# Antibody variants against the heme-degrading monooxygenase HmoB

Target, bacterial HmoB: MFVTMNRIPVAPEYVQRFEETFRQRARLVDRRPGFVRNLVLRPANPAEEPYVVMTFWESEAHFQDWVNSPGFKEGHAKSSTLPREAFRGPNRLETFEAITDSAQTEH

Starting antibody Fv: VH: QVQLVQSGAEVKKPGASVKVSCKASGYTFTSYFMHWVRQAPGQGLEWMGRINPKSGEAKYAPRLQDRVTMTRDTSTSTVYMELSSLRSEDTAVYYCARESFSESNYWGQGTTVTVSS VL: DVVMTQSPLSLPVTLGQPASISCKSSQSLEYIRGGYFLNWFQQRPGQSPRRLIYWATRRDSGVPDRFSGSGSGTDFTLKISRVEAEDVGVYYCMQSLVMPYTFGQGTRLEIK

A model of the two together, with the target as the first chain:
Amino acid sequence: MFVTMNRIPVAPEYVQRFEETFRQRARLVDRRPGFVRNLVLRPANPAEEPYVVMTFWESEAHFQDWVNSPGFKEGHAKSSTLPREAFRGPNRLETFEAITDSAQTEH
Amino acid sequence: QVQLVQSGAEVKKPGASVKVSCKASGYTFTSYFMHWVRQAPGQGLEWMGRINPKSGEAKYAPRLQDRVTMTRDTSTSTVYMELSSLRSEDTAVYYCARESFSESNYWGQGTTVTVSS
Amino acid sequence: DVVMTQSPLSLPVTLGQPASISCKSSQSLEYIRGGYFLNWFQQRPGQSPRRLIYWATRRDSGVPDRFSGSGSGTDFTLKISRVEAEDVGVYYCMQSLVMPYTFGQGTRLEIK
Repeated sequence: MFVTMNRIPVAPEYVQRFEETFRQRARLVDRRPGFVRNLVLRPANPAEEPYVVMTFWESEAHFQDWVNSPGFKEGHAKSSTLPREAFRGPNRLETFEAITDSAQTEH
Repeated sequence: QVQLVQSGAEVKKPGASVKVSCKASGYTFTSYFMHWVRQAPGQGLEWMGRINPKSGEAKYAPRLQDRVTMTRDTSTSTVYMELSSLRSEDTAVYYCARESFSESNYWGQGTTVTVSS
Repeated sequence: DVVMTQSPLSLPVTLGQPASISCKSSQSLEYIRGGYFLNWFQQRPGQSPRRLIYWATRRDSGVPDRFSGSGSGTDFTLKISRVEAEDVGVYYCMQSLVMPYTFGQGTRLEIK
């Protein structure tokens, strides 16, 4: 299981607009081979902590195919409608290989 | 303990083909792309293509796509790069490389292919 | 194809002094807001290439903190804060956003 976390430092004045924008964007990634699930996490304190977009993939190769795809570019073009002031700084993408998975069963 | 071990040096004549192997160990073979990169003597690096070891799907640099074939054998965790219709310009060191953004990047030791008439 | 242009192509430096290598791409390498698919490799004499930096700014595991990457859009820089003898070699930038992936011409770092 390969997991990505995109940390997005959203300015407090823009949290409503940001959340509305993201509800539609996740639909493009949901159709990708190897996609498992996506979560958009609201921080407890948006002024100090980033939103986190968590995406779960069967493998890192599936994630790399996604970022090189036209659907990835299209999704990012739509999210770019927010002004620079909507963000307190750049995104930070982090990547993880899961060492345990409690959902690993015969199902 | 990730290792990529490539096959030995080759000497070929123009018009021949070469098949270079890259045996992977120490990680889940099918979870990462394998790339091939070559370097002519005294020159820079040229990306040749990549293969998805799970599906076997490969993508190639347009300059080479008519002459290059990449395959894999999941039972031996080995990728292969075959270059046909060899020319003297194909004289190079050929590297396999596993790229990752969750772990370190690893390169094979290189395979020297010499094409001479 | 995305063209990657490095400067300088030859970089003589004095031990302990900083070094800086520029890389320019013919198009933006942005994949997410503020994230760029730009990589830096080091090739020591007689060795395979080694990745130093990925996503423009992220050091690979085991890479000394004297190496740093910066830049945005089409303009990127690799910096070495204090050059050591082991840093001799050729440095390449590479874009991994658009196939075919493409390298810069290389910058040869030498000790004066």

At the start, VH meets a helical stretch of HmoB around E60, Q64 and D65, while VL reaches V67, N68, F72, H76 and the strand carrying L93 and T95. All structures and binding changes here come from computation, not from experiment.

Antibody residues are marked VH or VL and numbered sequentially along each chain; unmarked residues belong to the target. Each candidate is made from the best design so far, the incumbent, and compared with it.

## VH E99L

What happens when leucine replaces this CDR-H3 glutamate?

Prediction: VH E99L is predicted to bind far better and becomes the incumbent. The glutamate only grazes Q64, whereas the leucine's backbone hydrogen-bonds to it. VH H35 and VH R50 also gain bonds to Q64, and VH F101 reaches F63, although CDR-H3 loses some bonds to E60 and T95. Removing the charge probably lets the loop settle differently.

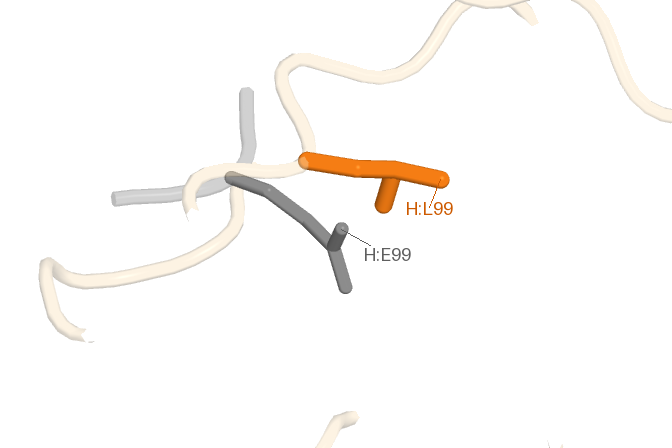
VH E99L, with the old side chain gray and the new one orange; target residues, blue in close-ups, are too distant to appear here. Each close-up shows one of several predicted models, with close polar atoms joined by dashes; the text follows the consensus of the predictions, so the two can differ.

## VL R33E

How does a charge reversal in CDR-L1 fare?

Prediction: VL R33E is predicted to bind worse. Glutamate forms a salt bridge with R84 and still touches F87, but loses arginine's packing against N91 and its hydrogen bond to the G89 backbone. The new ion pair apparently cannot compensate.

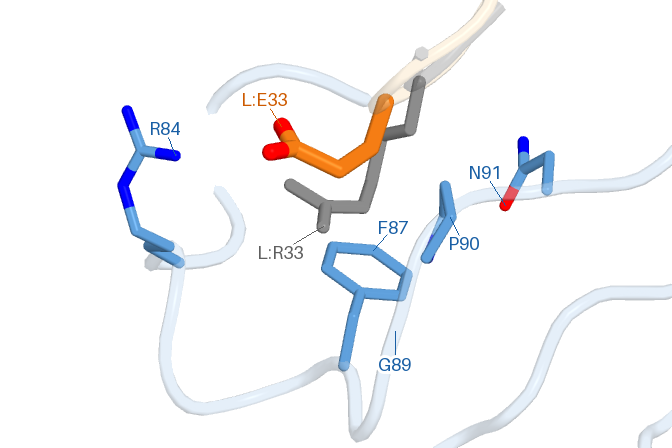
VL R33E with target R84, F87, G89, P90 and N91.

## VH S102Y + VL Y31S

What if CDR-H3 gains a tyrosine while CDR-L1 loses one?

Prediction: With VH S102Y + VL Y31S, the candidate is predicted to bind far worse. In the incumbent, VH S102 hydrogen-bonds to T95, and VL Y31 lies against F72 and L93. The candidate cannot be placed reliably on HmoB, so its contacts are unknown, and neither swap can be blamed alone.

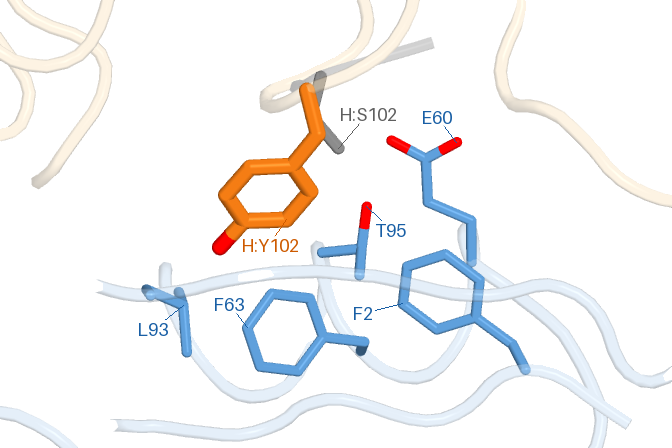
VH S102Y with target F2, E60, F63, L93 and T95.

## VH H35L

What does leucine do in place of this CDR-H1 histidine?

Prediction: Worse binding is predicted for VH H35L. Histidine hydrogen-bonds to Q64, while leucine finds no lasting partner, and the bond from VH R50 to Q64 also disappears. The Q64 amide seems to need polar neighbours.

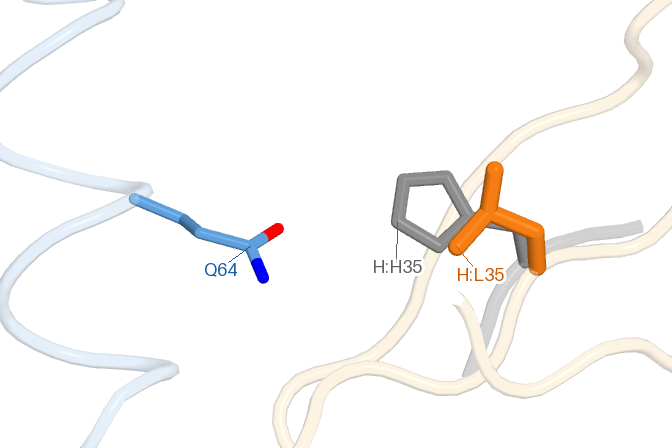
VH H35L beside target Q64.

## VL W55R

How does arginine compare with tryptophan in CDR-L2?

Prediction: VL W55R is predicted to bind worse. Tryptophan covers L93 and T95. Arginine instead bonds to the L93 backbone, while VL R58 loses its own bond there. Ring packing thus appears to be given up for little return.

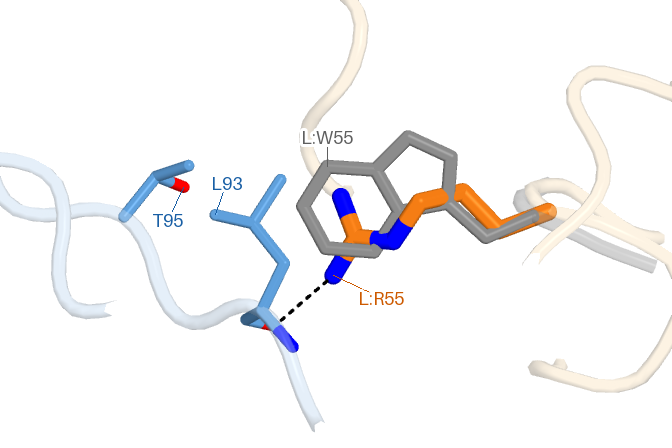
VL W55R with target L93 and T95.

## VL I32S

What follows when this CDR-L1 isoleucine becomes serine?

Prediction: VL I32S is predicted to bind better and is carried forward. Isoleucine presses against N6, N91 and L93; serine merely brushes N6, H76 and N91. A hydroxyl may suit these polar neighbours, but the contacts alone do not explain the gain.

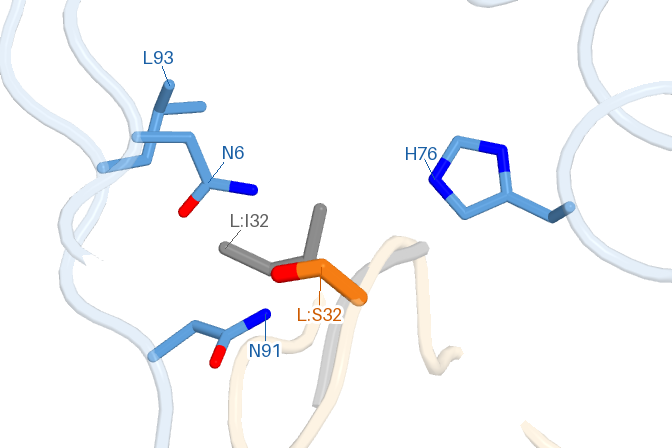
VL I32S among target N6, H76, N91 and L93.

## VH L99N

What does a polar amide do at this CDR-H3 position?

Prediction: Far worse binding is predicted for VH L99N. Asparagine only skims E60 and Q64, and Q64 loses its bonds with this position's backbone, VH H35 and VH R50. Glutamate also fares poorly here, suggesting that a nonpolar side chain helps organize the surrounding polar network.

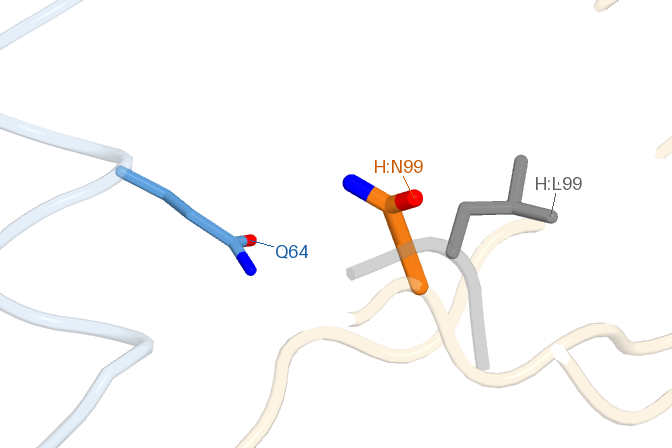
VH L99N beside target Q64.

## VH N52M + VH E103F

What comes of hydrophobic swaps in CDR-H2 and CDR-H3 together?

Prediction: VH N52M + VH E103F is predicted to bind better, and both swaps join the incumbent. Methionine rests against A61 and H62, where asparagine has no stable contact. Phenylalanine removes a negative charge near E97 and lies across F2, T95, F96 and E97. Added packing and relieved repulsion are both plausible causes, but the swaps' contributions cannot be separated.

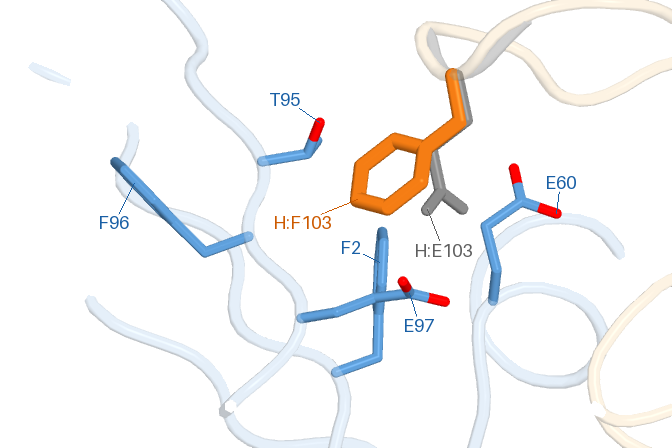
VH E103F with target F2, E60, T95, F96 and E97.

## VH F101N

What if asparagine replaces this CDR-H3 aromatic ring?

Prediction: VH F101N is predicted to bind worse. The backbone bond to E60 and the contact with Q64 survive, but packing against F63 and V67 is lost. Asparagine is probably too short and polar for that hydrophobic patch.

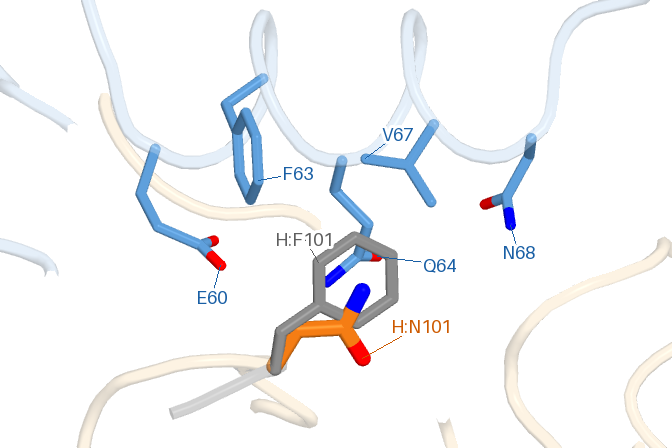
VH F101N with target E60, F63, Q64, V67 and N68.

## VL W55H

How does a smaller ring fare in CDR-L2?

Prediction: VL W55H is predicted to bind about as well, so the incumbent stays. Histidine keeps tryptophan's contact with L93 but not with T95. Alongside the arginine result, this suggests that a ring against L93 is the useful feature.

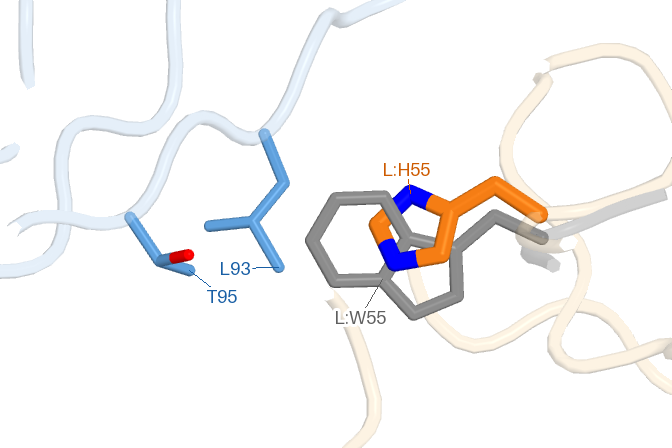
VL W55H beside target L93 and T95.

## VH F101P

What is the effect of proline in CDR-H3?

Prediction: The VH F101P candidate is predicted to bind worse. Proline touches Q64 but gives up F63 and V67. The backbone bond to E60 goes too, perhaps because proline has no amide hydrogen to donate.

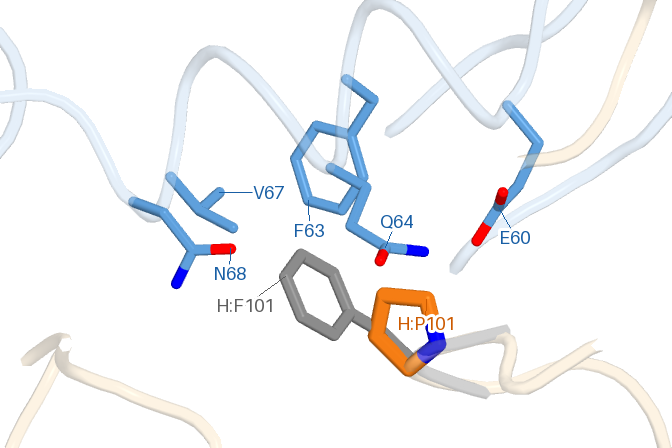
VH F101P with target E60, F63, Q64, V67 and N68.

## VL R33Y

What happens when tyrosine takes this CDR-L1 arginine's place?

Prediction: VL R33Y leaves predicted binding about the same and is not kept. Tyrosine loses the G89 bond but retains F87 and the backbone pairing with N91, and it both leans on R84 and hydrogen-bonds to it. Gains and losses seem to balance.

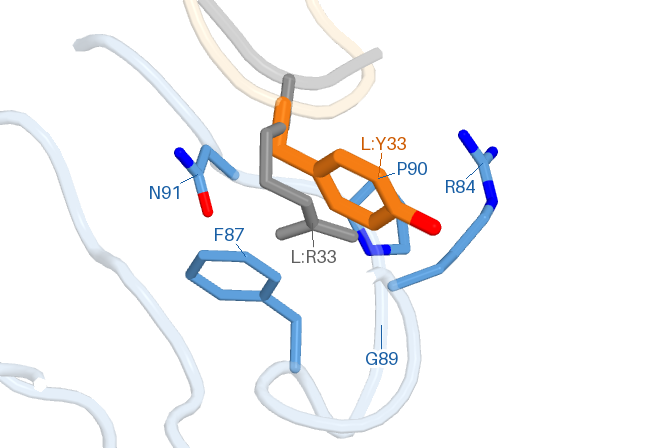
VL R33Y with target R84, F87, G89, P90 and N91.

## VL F37K

How does lysine compare with phenylalanine in CDR-L1?

Prediction: With VL F37K, the antibody is predicted to bind worse. Phenylalanine sits against V67, which lysine hardly reaches. A flexible, charged side chain is likely a poor cover for valine's nonpolar surface.

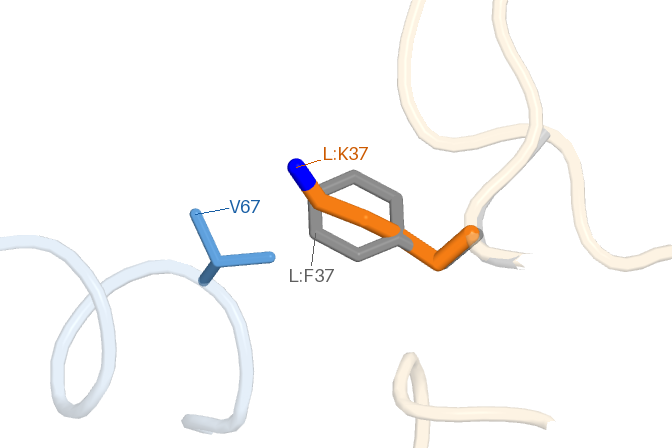
VL F37K beside target V67.

## VH F101R

What does a long, positive side chain do at this CDR-H3 position?

Prediction: VH F101R is predicted to bind far worse. Arginine preserves the contacts with E60, Q64 and V67 and adds a hydrogen bond to N68, yet loses F63, as asparagine and proline do. Placing a charge by that hydrophobic patch may explain the larger penalty.

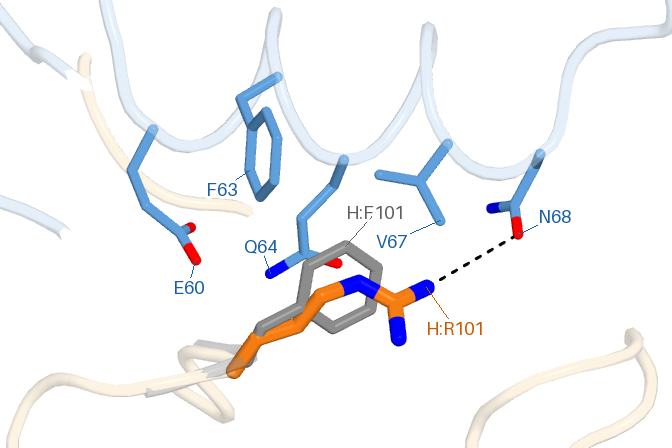
VH F101R with target E60, F63, Q64, V67 and N68.

## VL S32Y

What if this CDR-L1 serine grows into a tyrosine?

Prediction: VL S32Y is predicted to bind about equally well, and serine stays. Tyrosine trades serine's light contacts for packing against F72 and H76, while VL Y31 loses its backbone bond to H76. Since bulk is tolerated, size alone is unlikely to explain serine's advantage over isoleucine.

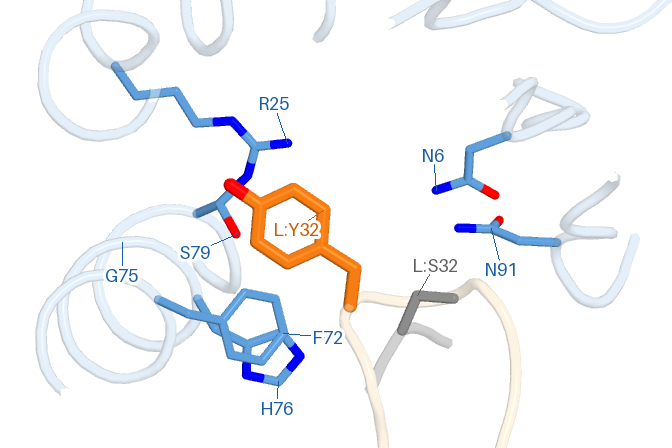
VL S32Y with target residues including N6, F72, H76 and N91.

## VH S100R

How does arginine fare in CDR-H3 near the target's glutamates?

Prediction: Worse binding is predicted for VH S100R. Serine's hydrogen bond to E60 gives way to salt bridges with E60 and E97. However, VH S31 loses its backbone bonds to E60 and A61, and VH Y32 no longer rests on E60. The larger residue appears to dislodge CDR-H1.

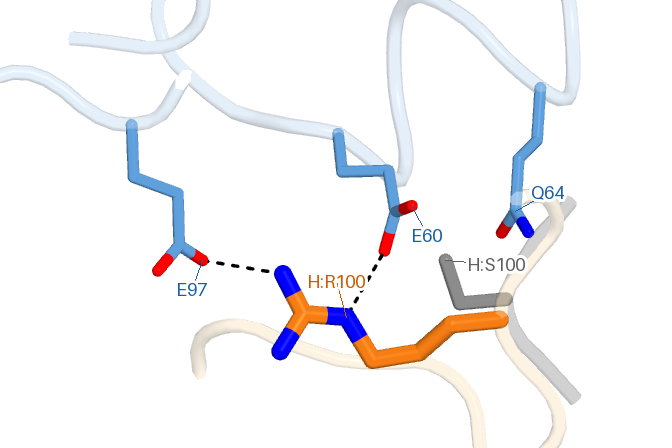
VH S100R with target E60, Q64 and E97.

## VL G35V

What follows when this CDR-L1 glycine acquires a side chain?

Prediction: VL G35V is predicted to bind better and becomes the incumbent. Glycine makes no persistent contact, whereas valine nestles against N91 and L93. VL Y31 also gains F63 and V67, and VL F37 gains L93, suggesting a closer fit across the loop.

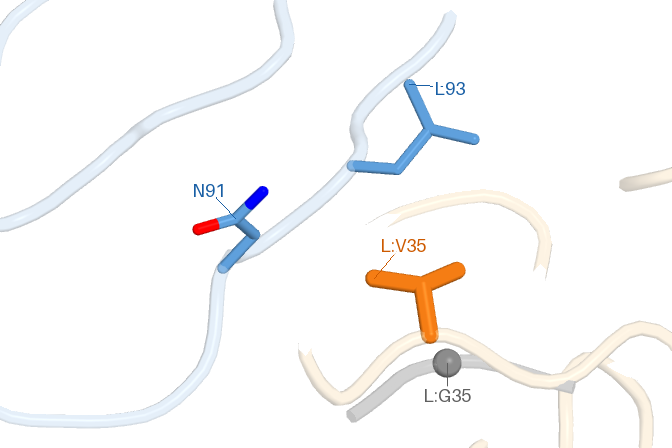
VL G35V beside target N91 and L93.

## VH R50K

What does exchanging one positive residue for another do in CDR-H2?

Prediction: For VH R50K, predicted binding is essentially unchanged, and arginine stays. Lysine keeps the hydrogen bonds to Q64 and N68 but loses the D65 salt bridge and the packing against N68. The hydrogen bonds may be what matters most here.

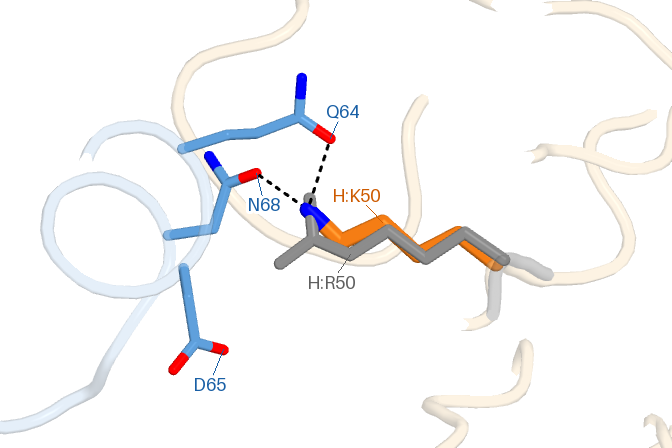
VH R50K with target Q64, D65 and N68.

## Which design comes out on top?

The last incumbent carries VH N52M + VH E99L + VH E103F + VL I32S + VL G35V. It is predicted to bind far better than the start, with a confidently modelled interface.

Its sequence: VH: QVQLVQSGAEVKKPGASVKVSCKASGYTFTSYFMHWVRQAPGQGLEWMGRIMPKSGEAKYAPRLQDRVTMTRDTSTSTVYMELSSLRSEDTAVYYCARLSFSFSNYWGQGTTVTVSS VL: DVVMTQSPLSLPVTLGQPASISCKSSQSLEYSRGVYFLNWFQQRPGQSPRRLIYWATRRDSGVPDRFSGSGSGTDFTLKISRVEAEDVGVYYCMQSLVMPYTFGQGTRLEIK

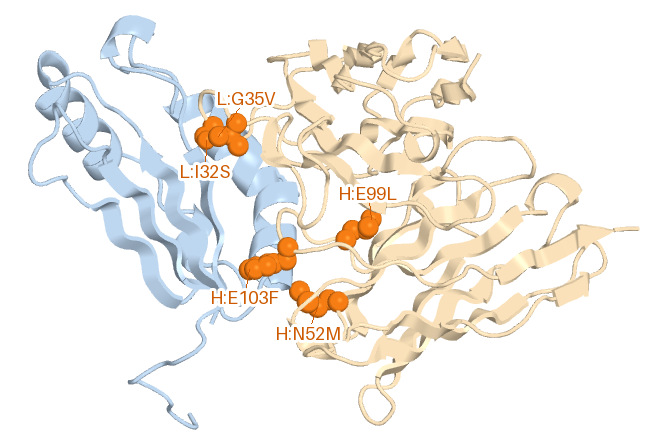
The final complex, with HmoB pale blue, the antibody pale orange and side chains that differ from the start as orange spheres.

## What does HmoB want from a binder?

Around Q64 and N68, the predictions favor a hydrogen-bond network: histidine at VH 35, arginine or lysine at VH 50, and nonpolar leucine at VH 99. On the neighbouring F63 and V67 patch, they favor phenylalanine at VH 101 and VL 37.

Along the strand, they favor a ring at VL 55 and valine at VL 35, both against L93. Phenylalanine at VH 103 and methionine at VH 52 are supported only as a pair. VL 32 accepts serine or tyrosine, and VL 33 arginine or tyrosine.

The predictions argue against replacing interface rings with charged side chains, putting polar residues at VH 99, or combining VH S102Y with VL Y31S. They also disfavor salt bridges that cost existing packing and backbone bonds, as with VH S100R and VL R33E.